# Nanobody design review: a Streptomyces immunity protein

The target is a contact-dependent growth inhibition system immunity protein from an unclassified Streptomyces.

Target sequence: MNDLELSLEQIEGAPWPAPSDDDTRLVRTAHALRREPIGALDAEGLRLLISQDIGLDMLVPRAVTLLREDPLAEGDHYPGDLLGAVLEVPVDFWTRHRDLAAEVEQIAASVPPEDLFTPLPERIALFRTAVNR

Starting nanobody: QVQLQESGGGLVQAGGSLRLSCAASGTTISDDYTGWYRQAPGKEREFVAAIELLGSISYADSVKGRFTISRDNAKNTVYLQMNSLKPEDTAVYYCAVALLDDDTNRFRLYWGQGTQVTVSS

Folding the sequences together gives this model.
Amino acid sequence: MNDLELSLEQIEGAPWPAPSDDDTRLVRTAHALRREPIGALDAEGLRLLISQDIGLDMLVPRAVTLLREDPLAEGDHYPGDLLGAVLEVPVDFWTRHRDLAAEVEQIAASVPPEDLFTPLPERIALFRTAVNR
Amino acid sequence: QVQLQESGGGLVQAGGSLRLSCAASGTTISDDYTGWYRQAPGKEREFVAAIELLGSISYADSVKGRFTISRDNAKNTVYLQMNSLKPEDTAVYYCAVALLDDDTNRFRLYWGQGTQVTVSS
Repeated sequence: MNDLELSLEQIEGAPWPAPSDDDTRLVRTAHALRREPIGALDAEGLRLLISQDIGLDMLVPRAVTLLREDPLAEGDHYPGDLLGAVLEVPVDFWTRHRDLAAEVEQIAASVPPEDLFTPLPERIALFRTAVNR
Repeated sequence: QVQLQESGGGLVQAGGSLRLSCAASGTTISDDYTGWYRQAPGKEREFVAAIELLGSISYADSVKGRFTISRDNAKNTVYLQMNSLKPEDTAVYYCAVALLDDDTNRFRLYWGQGTQVTVSS
């Protein structure tokens, strides 16, 4: 689909002001990633934007695609940090996207407990609380 | 306001038993996640046992067969029965519940003050 060739900036139709010199590296990186084609975002790009609640409707489905192939896909921080970011998405997102919530539950359940280290077990428990209400 | 108060800790000889309680006020302990964690000096807090949504129970491998978590909804209290205690079980034990944080629209773990358990050899 052509959406993978578009950036979040293009899809949302809401350009952000250019970053200022005072902005942190995190803010400048988020601005830059919002201009990248969605299909070019790797695990770290997705992790960063999702953790900042940026572009969730477009990016969570992309993250789930990667997580189906590797539930412990790693950005820059630790194995499974992409899953960790997805698990912390606001409760209202899951209410609006019940099919994605079911996929994330299946992905989380597929990981042997011995491969789940902090913060994943806690985040899985909180995710289950959120989606089963 | 929400408060969790652990009790039942103390000094016990190896092989002994203790029963921890966590009484909640300002919220109802419901079918939501309720758990016990522990933290030894100089170490990170680690998972011990939980009752998850829908009633499933999980334990850390290090305590399986020795510890039992239970909940009494009428008393708004969660318990941890600890048997066959070892010096390695020495830690501050915390109870935790999952509560919705309306400001962030996310569930967060809310923690009690902790109760000290010391197991002597």

Every structure and binding effect described here is a computational prediction, not a measurement.

## CDR3 and its neighboring loops

The first mutant, E52D+N105G (numbered sequentially along the chain), leaves predicted binding essentially unchanged, so the starting design remains the incumbent. In the binder's CDR2, Glu52 only grazes target Arg128, and Asp52 finds no steady partner. In CDR3, Asn105 lies against target Pro90 and Asp92, hydrogen-bonds to Asp92 and pairs its backbone with that of Val91. Glycine keeps only the backbone bond, and binder Tyr37 also loses contact with target Glu122.

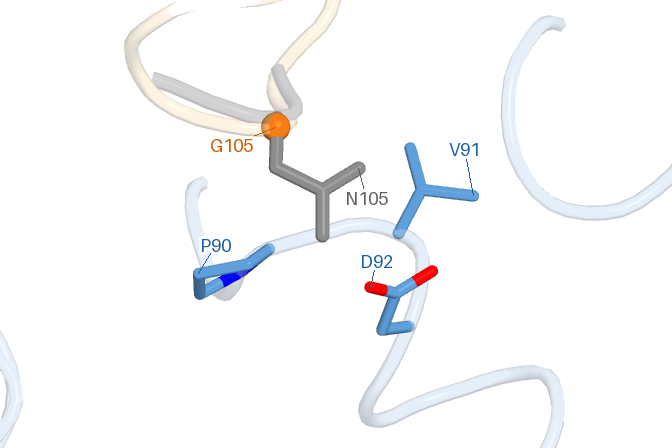
N105G beside target Pro90, Val91 and Asp92, with the old side chain in gray, the new residue in orange and the target in blue. Here and below, any dashes link polar atoms that lie close in one sampled model; some don't hold up in repeat predictions, and the text doesn't count them.

R106W is strongly disfavored by the calculation. Binder Arg106 forms a salt bridge with target Asp53, hydrogen-bonds to the Glu88 backbone and rests against Pro90. With tryptophan, the nanobody cannot be placed reliably. A bulky, neutral ring probably cannot replace a flexible cation here.

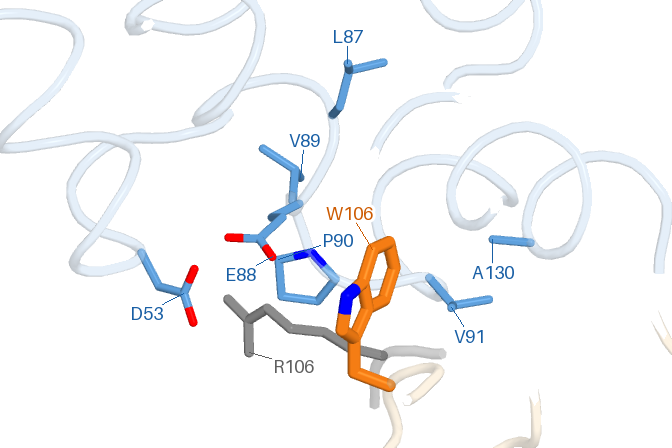
R106W among target Asp53, Glu88, Pro90 and their neighbors.

L109F is predicted to bind more tightly and becomes the incumbent. Both side chains contact target Glu122 and Leu126, but the larger ring may cover this helical surface better. The binder's framework contacts also shift: Glu44 gains hydrogen bonding to target Thr118, and Trp111 replaces Tyr37 against Glu122, so the benefit may not be entirely local.

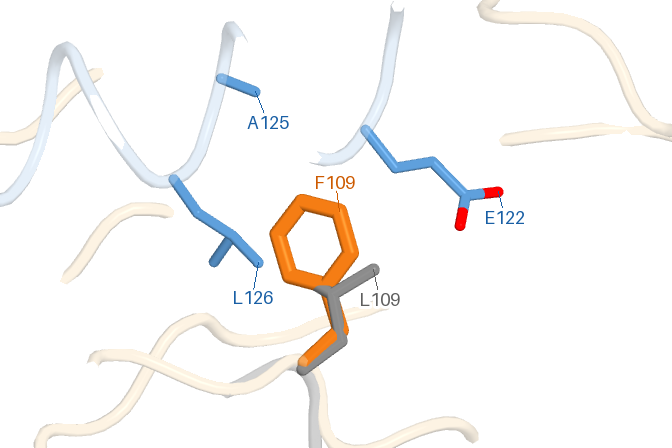
L109F against target Glu122, Ala125 and Leu126.

With N105E, predicted binding is reduced. Glutamate preserves the backbone bond to target Val91 but gives up asparagine's contacts with Pro90 and Asp92. A negative charge near Asp92 may add to the cost.

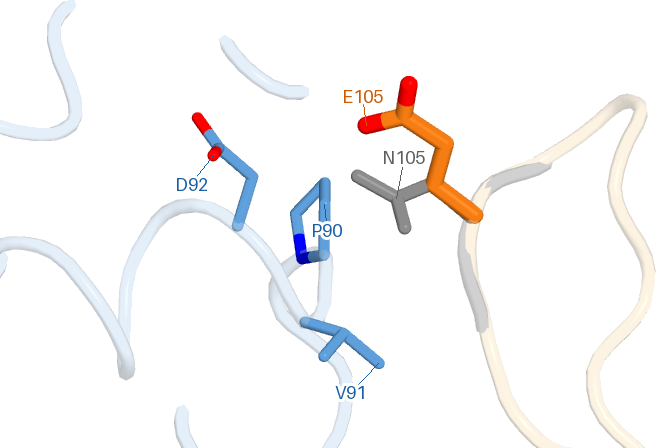
N105E beside target Pro90, Val91 and Asp92.

N105F+F107E is expected to be a far weaker binder, and no dependable bound structure emerges. In the incumbent, binder Phe107 nestles among target Val91, Leu126, Thr129, Ala130 and Arg133. Burying a carboxylate in this largely nonpolar site is probably costly, though its effect cannot be separated from the replacement of Asn105.

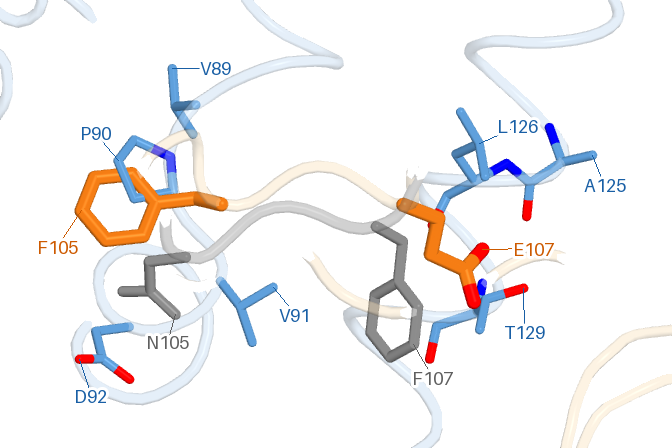
N105F+F107E overlaid on the earlier design's pose, near target Pro90, Val91, Asp92, Leu126 and Thr129.

The calculation favors D32T+F107Y, and both mutations are carried forward. Binder Asp32 in CDR1, salt-bridged to target Arg133 in the starting design, has no steady contact by this stage, and Thr32 merely brushes target Thr129. Tyr107 occupies the same site as phenylalanine. These nearly identical contacts do not explain the gain or show which mutation supplies it.

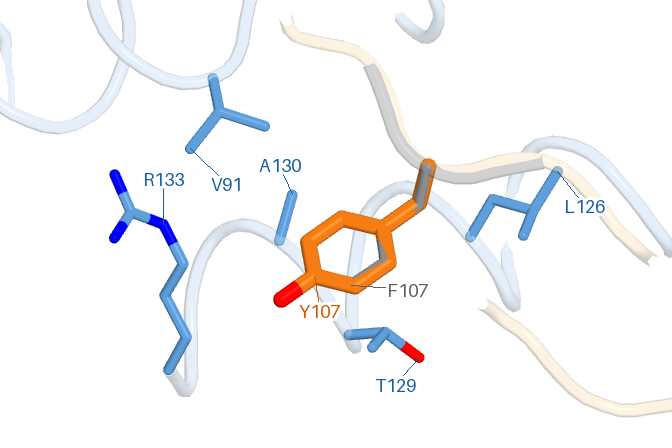
F107Y among target Val91, Leu126, Thr129, Ala130 and Arg133.

R106P sharply reduces predicted binding and leaves the binding mode uncertain. Proline has neither the charge to pair with target Asp53 nor a donor for the Glu88 backbone, and its ring may also distort the binder's loop.

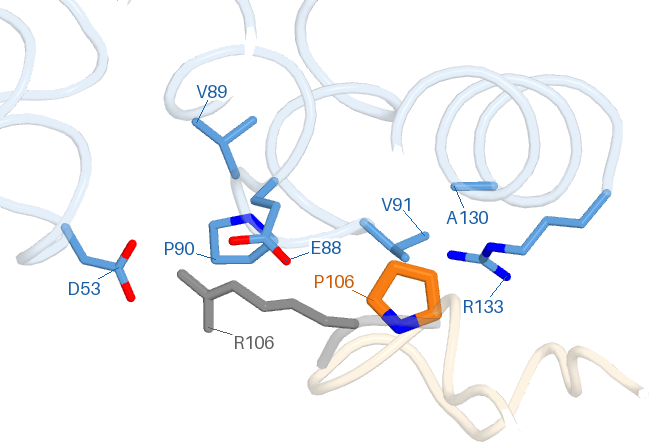
R106P overlaid on the earlier design's pose, near target Asp53, Glu88 and Pro90.

## The target's C-terminal end and the Pro90 region

L53I is expected to be a stronger binder and takes over as the incumbent. Binder Leu53, in CDR2, lies against target Asn132 and Arg133; isoleucine keeps both and also reaches Thr129. Branching closer to the backbone appears to suit the end of this helix while preserving size and hydrophobicity.

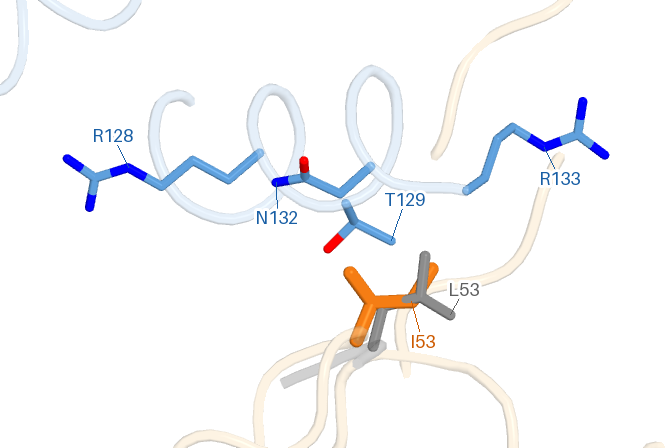
L53I beside target Arg128, Thr129, Asn132 and Arg133.

N105L is predicted to bind more weakly. In this incumbent, binder Asn105 contacts target Pro90 and Asp92, and its amide hydrogen-bonds to the backbone of Val91 and Asp92. Leucine retains only the main-chain pairing with Val91. Glycine is left with the same pairing at no net cost, albeit alongside E52D, so leucine and glutamate may suffer partly from bulk that finds no useful partner.

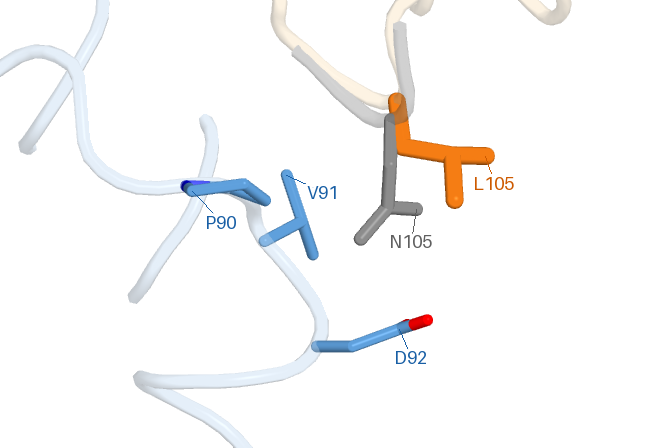
N105L beside target Pro90, Val91 and Asp92.

I53D is disfavored by the calculation. The binder's new aspartate forms a salt bridge with target Arg133, and binder Asp31 and Thr32 gain hydrogen bonds to the same residue. However, isoleucine's packing against target Thr129, Asn132 and Arg133 disappears. The new polar interactions, which must compete with water, apparently do not repay that loss.

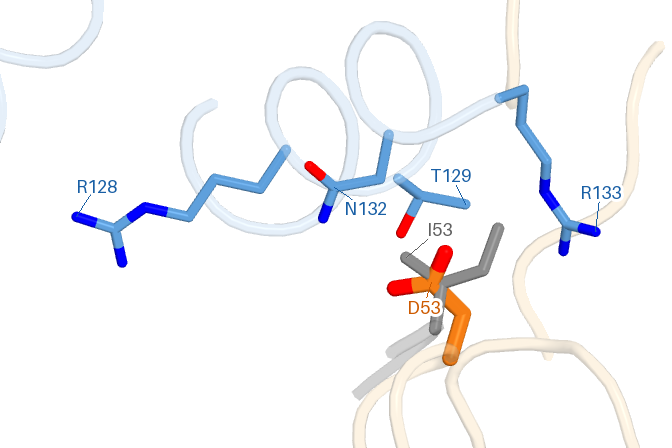
I53D beside target Arg128, Thr129, Asn132 and Arg133.

For L54S+R106I, predicted binding is greatly reduced. Ser54 loses leucine's contact with target Asn132. Ile106 only skims target Glu88 and Pro90, without arginine's salt bridge or hydrogen bond, and neighboring binder Asn105 loses part of its hold on Val91 and Asp92. The earlier Arg106 mutants point to R106I as the likelier cause, although this pair does not isolate it.

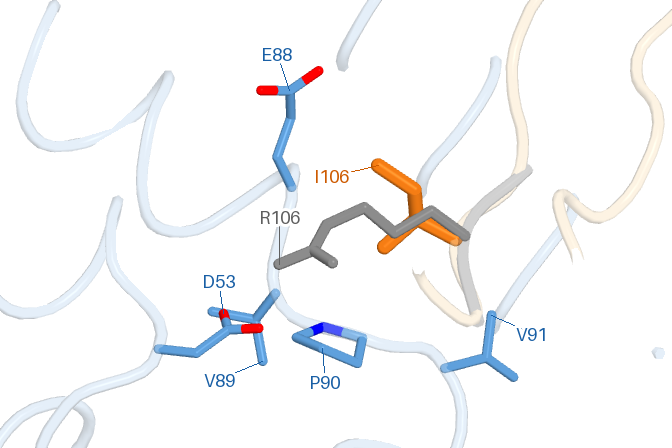
R106I near target Asp53, Glu88, Pro90 and Val91.

## The aromatic contacts and their flanks

Y33S+F109E is predicted to bind far more weakly, with no trustworthy placement on the target. In the incumbent, binder Tyr33 covers target Ala125 and Thr129, while Phe109 covers Glu122 and Leu126. The mutant removes both rings from this helix face and could put a negative charge beside Glu122. Either mutation, or both, may be responsible.

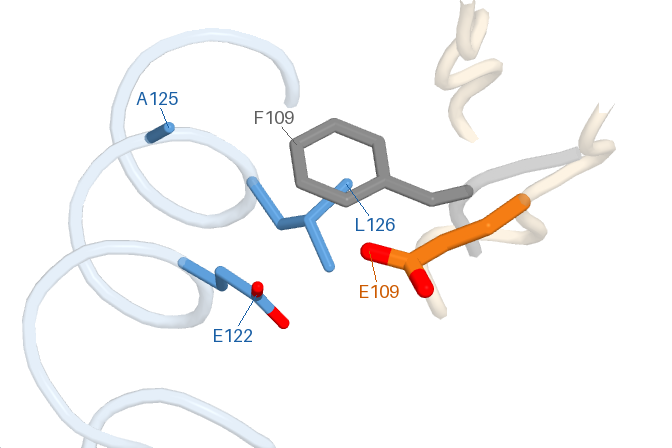
F109E overlaid on the earlier design's pose, beside target Glu122, Ala125 and Leu126.

The calculation strongly disfavors R106K+Y107W. Lys106 keeps the salt bridge to target Asp53 but loses the hydrogen bond to the Glu88 backbone. Trp107 touches the same residues as tyrosine but lacks the hydrogen bond that Tyr107 makes to target Arg133 in this incumbent. Binder Asn105 also rearranges, trading its amide's bonds to the target backbone and its packing against Asp92 for a bond to the Asp92 side chain. Conserving charge and aromaticity seems insufficient, though neither mutation is tested alone.

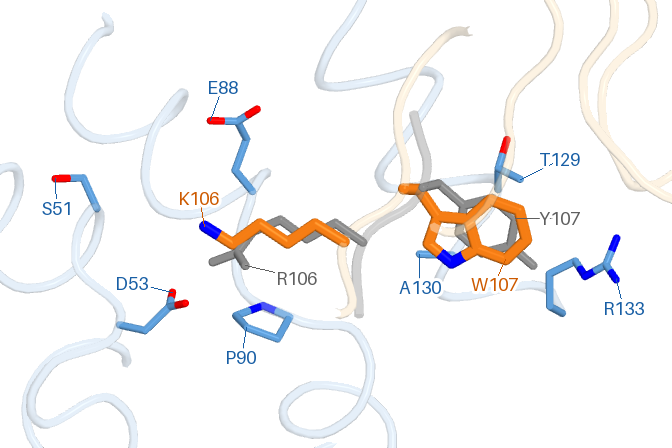
R106K+Y107W with target Asp53, Glu88, Pro90, Thr129, Ala130 and Arg133.

Y107M leaves predicted binding about the same, and the incumbent keeps tyrosine. Methionine fills the same site without the hydrogen bond to target Arg133. Elsewhere, binder Leu100 gains contact with target Val91, and binder Glu44 loses its bond to Thr118. Nonpolar filling thus appears to matter more at position 107 than the ring or its hydroxyl.

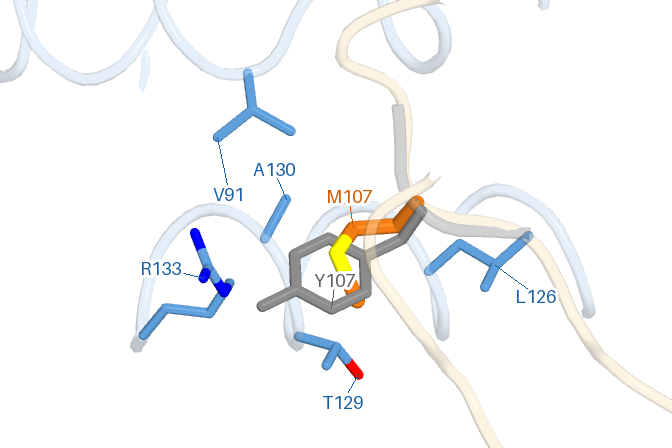
Y107M among target Val91, Leu126, Thr129, Ala130 and Arg133.

L54N is neither favored nor disfavored by the calculation and is not adopted. Binder Leu54 rests on target Asn132, whereas asparagine makes no lasting contact. That packing looks dispensable, which strengthens the case against R106I in L54S+R106I.

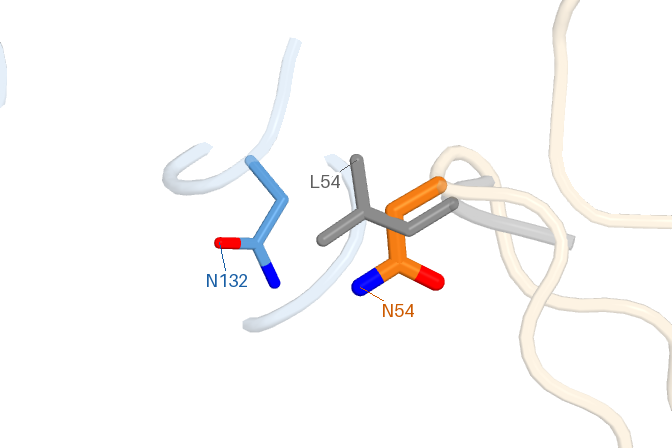
L54N beside target Asn132.

With R108V, predicted binding is effectively unchanged, so arginine stays. Binder Arg108 forms a salt bridge with target Glu88 in the starting design, but in the incumbent it only grazes Leu126, as does valine. There seems to be little left to lose here.

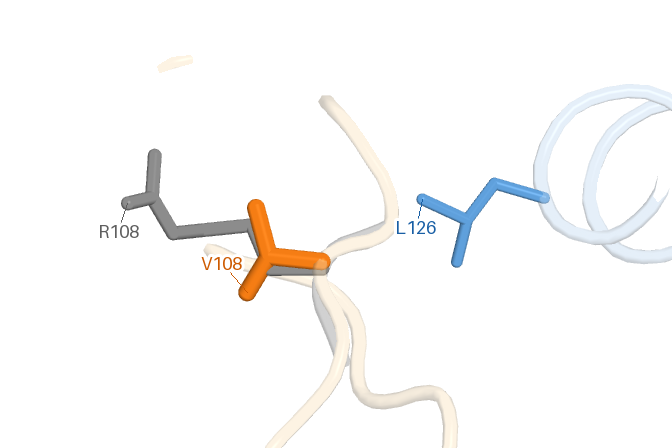
R108V beside target Leu126.

R106Y is expected to be a much weaker binder and yields no reliable complex. Like tryptophan, tyrosine offers a neutral ring where the target's Asp53 and Glu88 backbone appear to call for a guanidinium group.

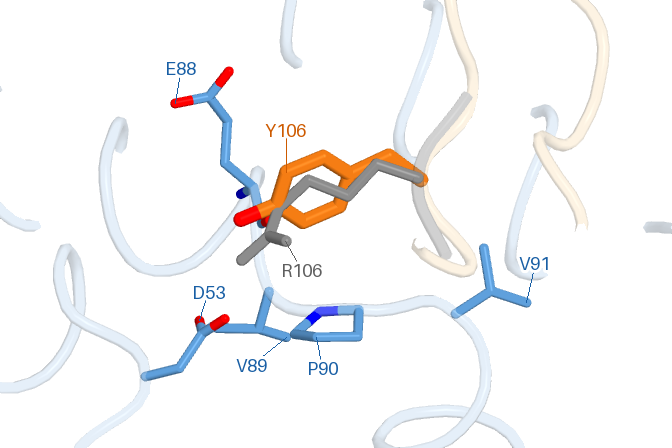
R106Y overlaid on the earlier design's pose, near target Asp53, Glu88 and Pro90.

## The interface as a whole

The best design carries D32T+L53I+F107Y+L109F. It is predicted to bind far more tightly than the starting nanobody, and its interface is modelled with confidence.

Final sequence: QVQLQESGGGLVQAGGSLRLSCAASGTTISDTYTGWYRQAPGKEREFVAAIEILGSISYADSVKGRFTISRDNAKNTVYLQMNSLKPEDTAVYYCAVALLDDDTNRYRFYWGQGTQVTVSS

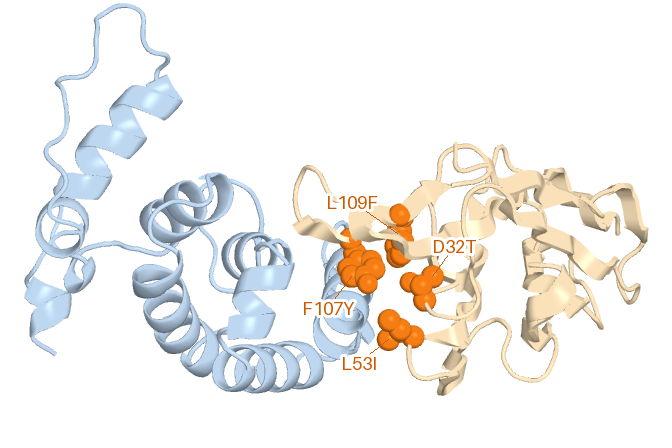
The final complex, with the target in pale blue, the binder in pale orange and the side chains that differ from the start as orange spheres.

The predictions favor an interface built around binder CDR3. Arg106 is the clearest preference, joining target Asp53 and the Glu88 backbone; every mutant that replaces it fares far worse, including the double mutant with lysine. Position 105 suits asparagine, whose small amide can bond to the target backbone at Val91 and Asp92. Position 107 calls for a sizable, mostly nonpolar side chain between target Val91 and the C-terminal helix, with tyrosine and methionine about equal. At 109, phenylalanine is preferred to leucine against target Glu122 and Leu126.

Along the same helix, the predictions favor isoleucine at binder position 53. Binder Tyr33, Tyr37, Ala98 and Trp111 add packing, and Glu44 bonds to target Thr118, though none is tested alone. Binder positions 54 and 108 look tolerant, on the evidence of one single mutant each.

The changes to avoid in the binder are replacing Arg106, placing glutamate or leucine at 105, and trading the packing at 53 for an aspartate salt bridge. Glutamate at 107 or 109, seen only in double mutants, also looks unfavorable: on this helix, the predictions favor well-fitted nonpolar side chains over added negative charge.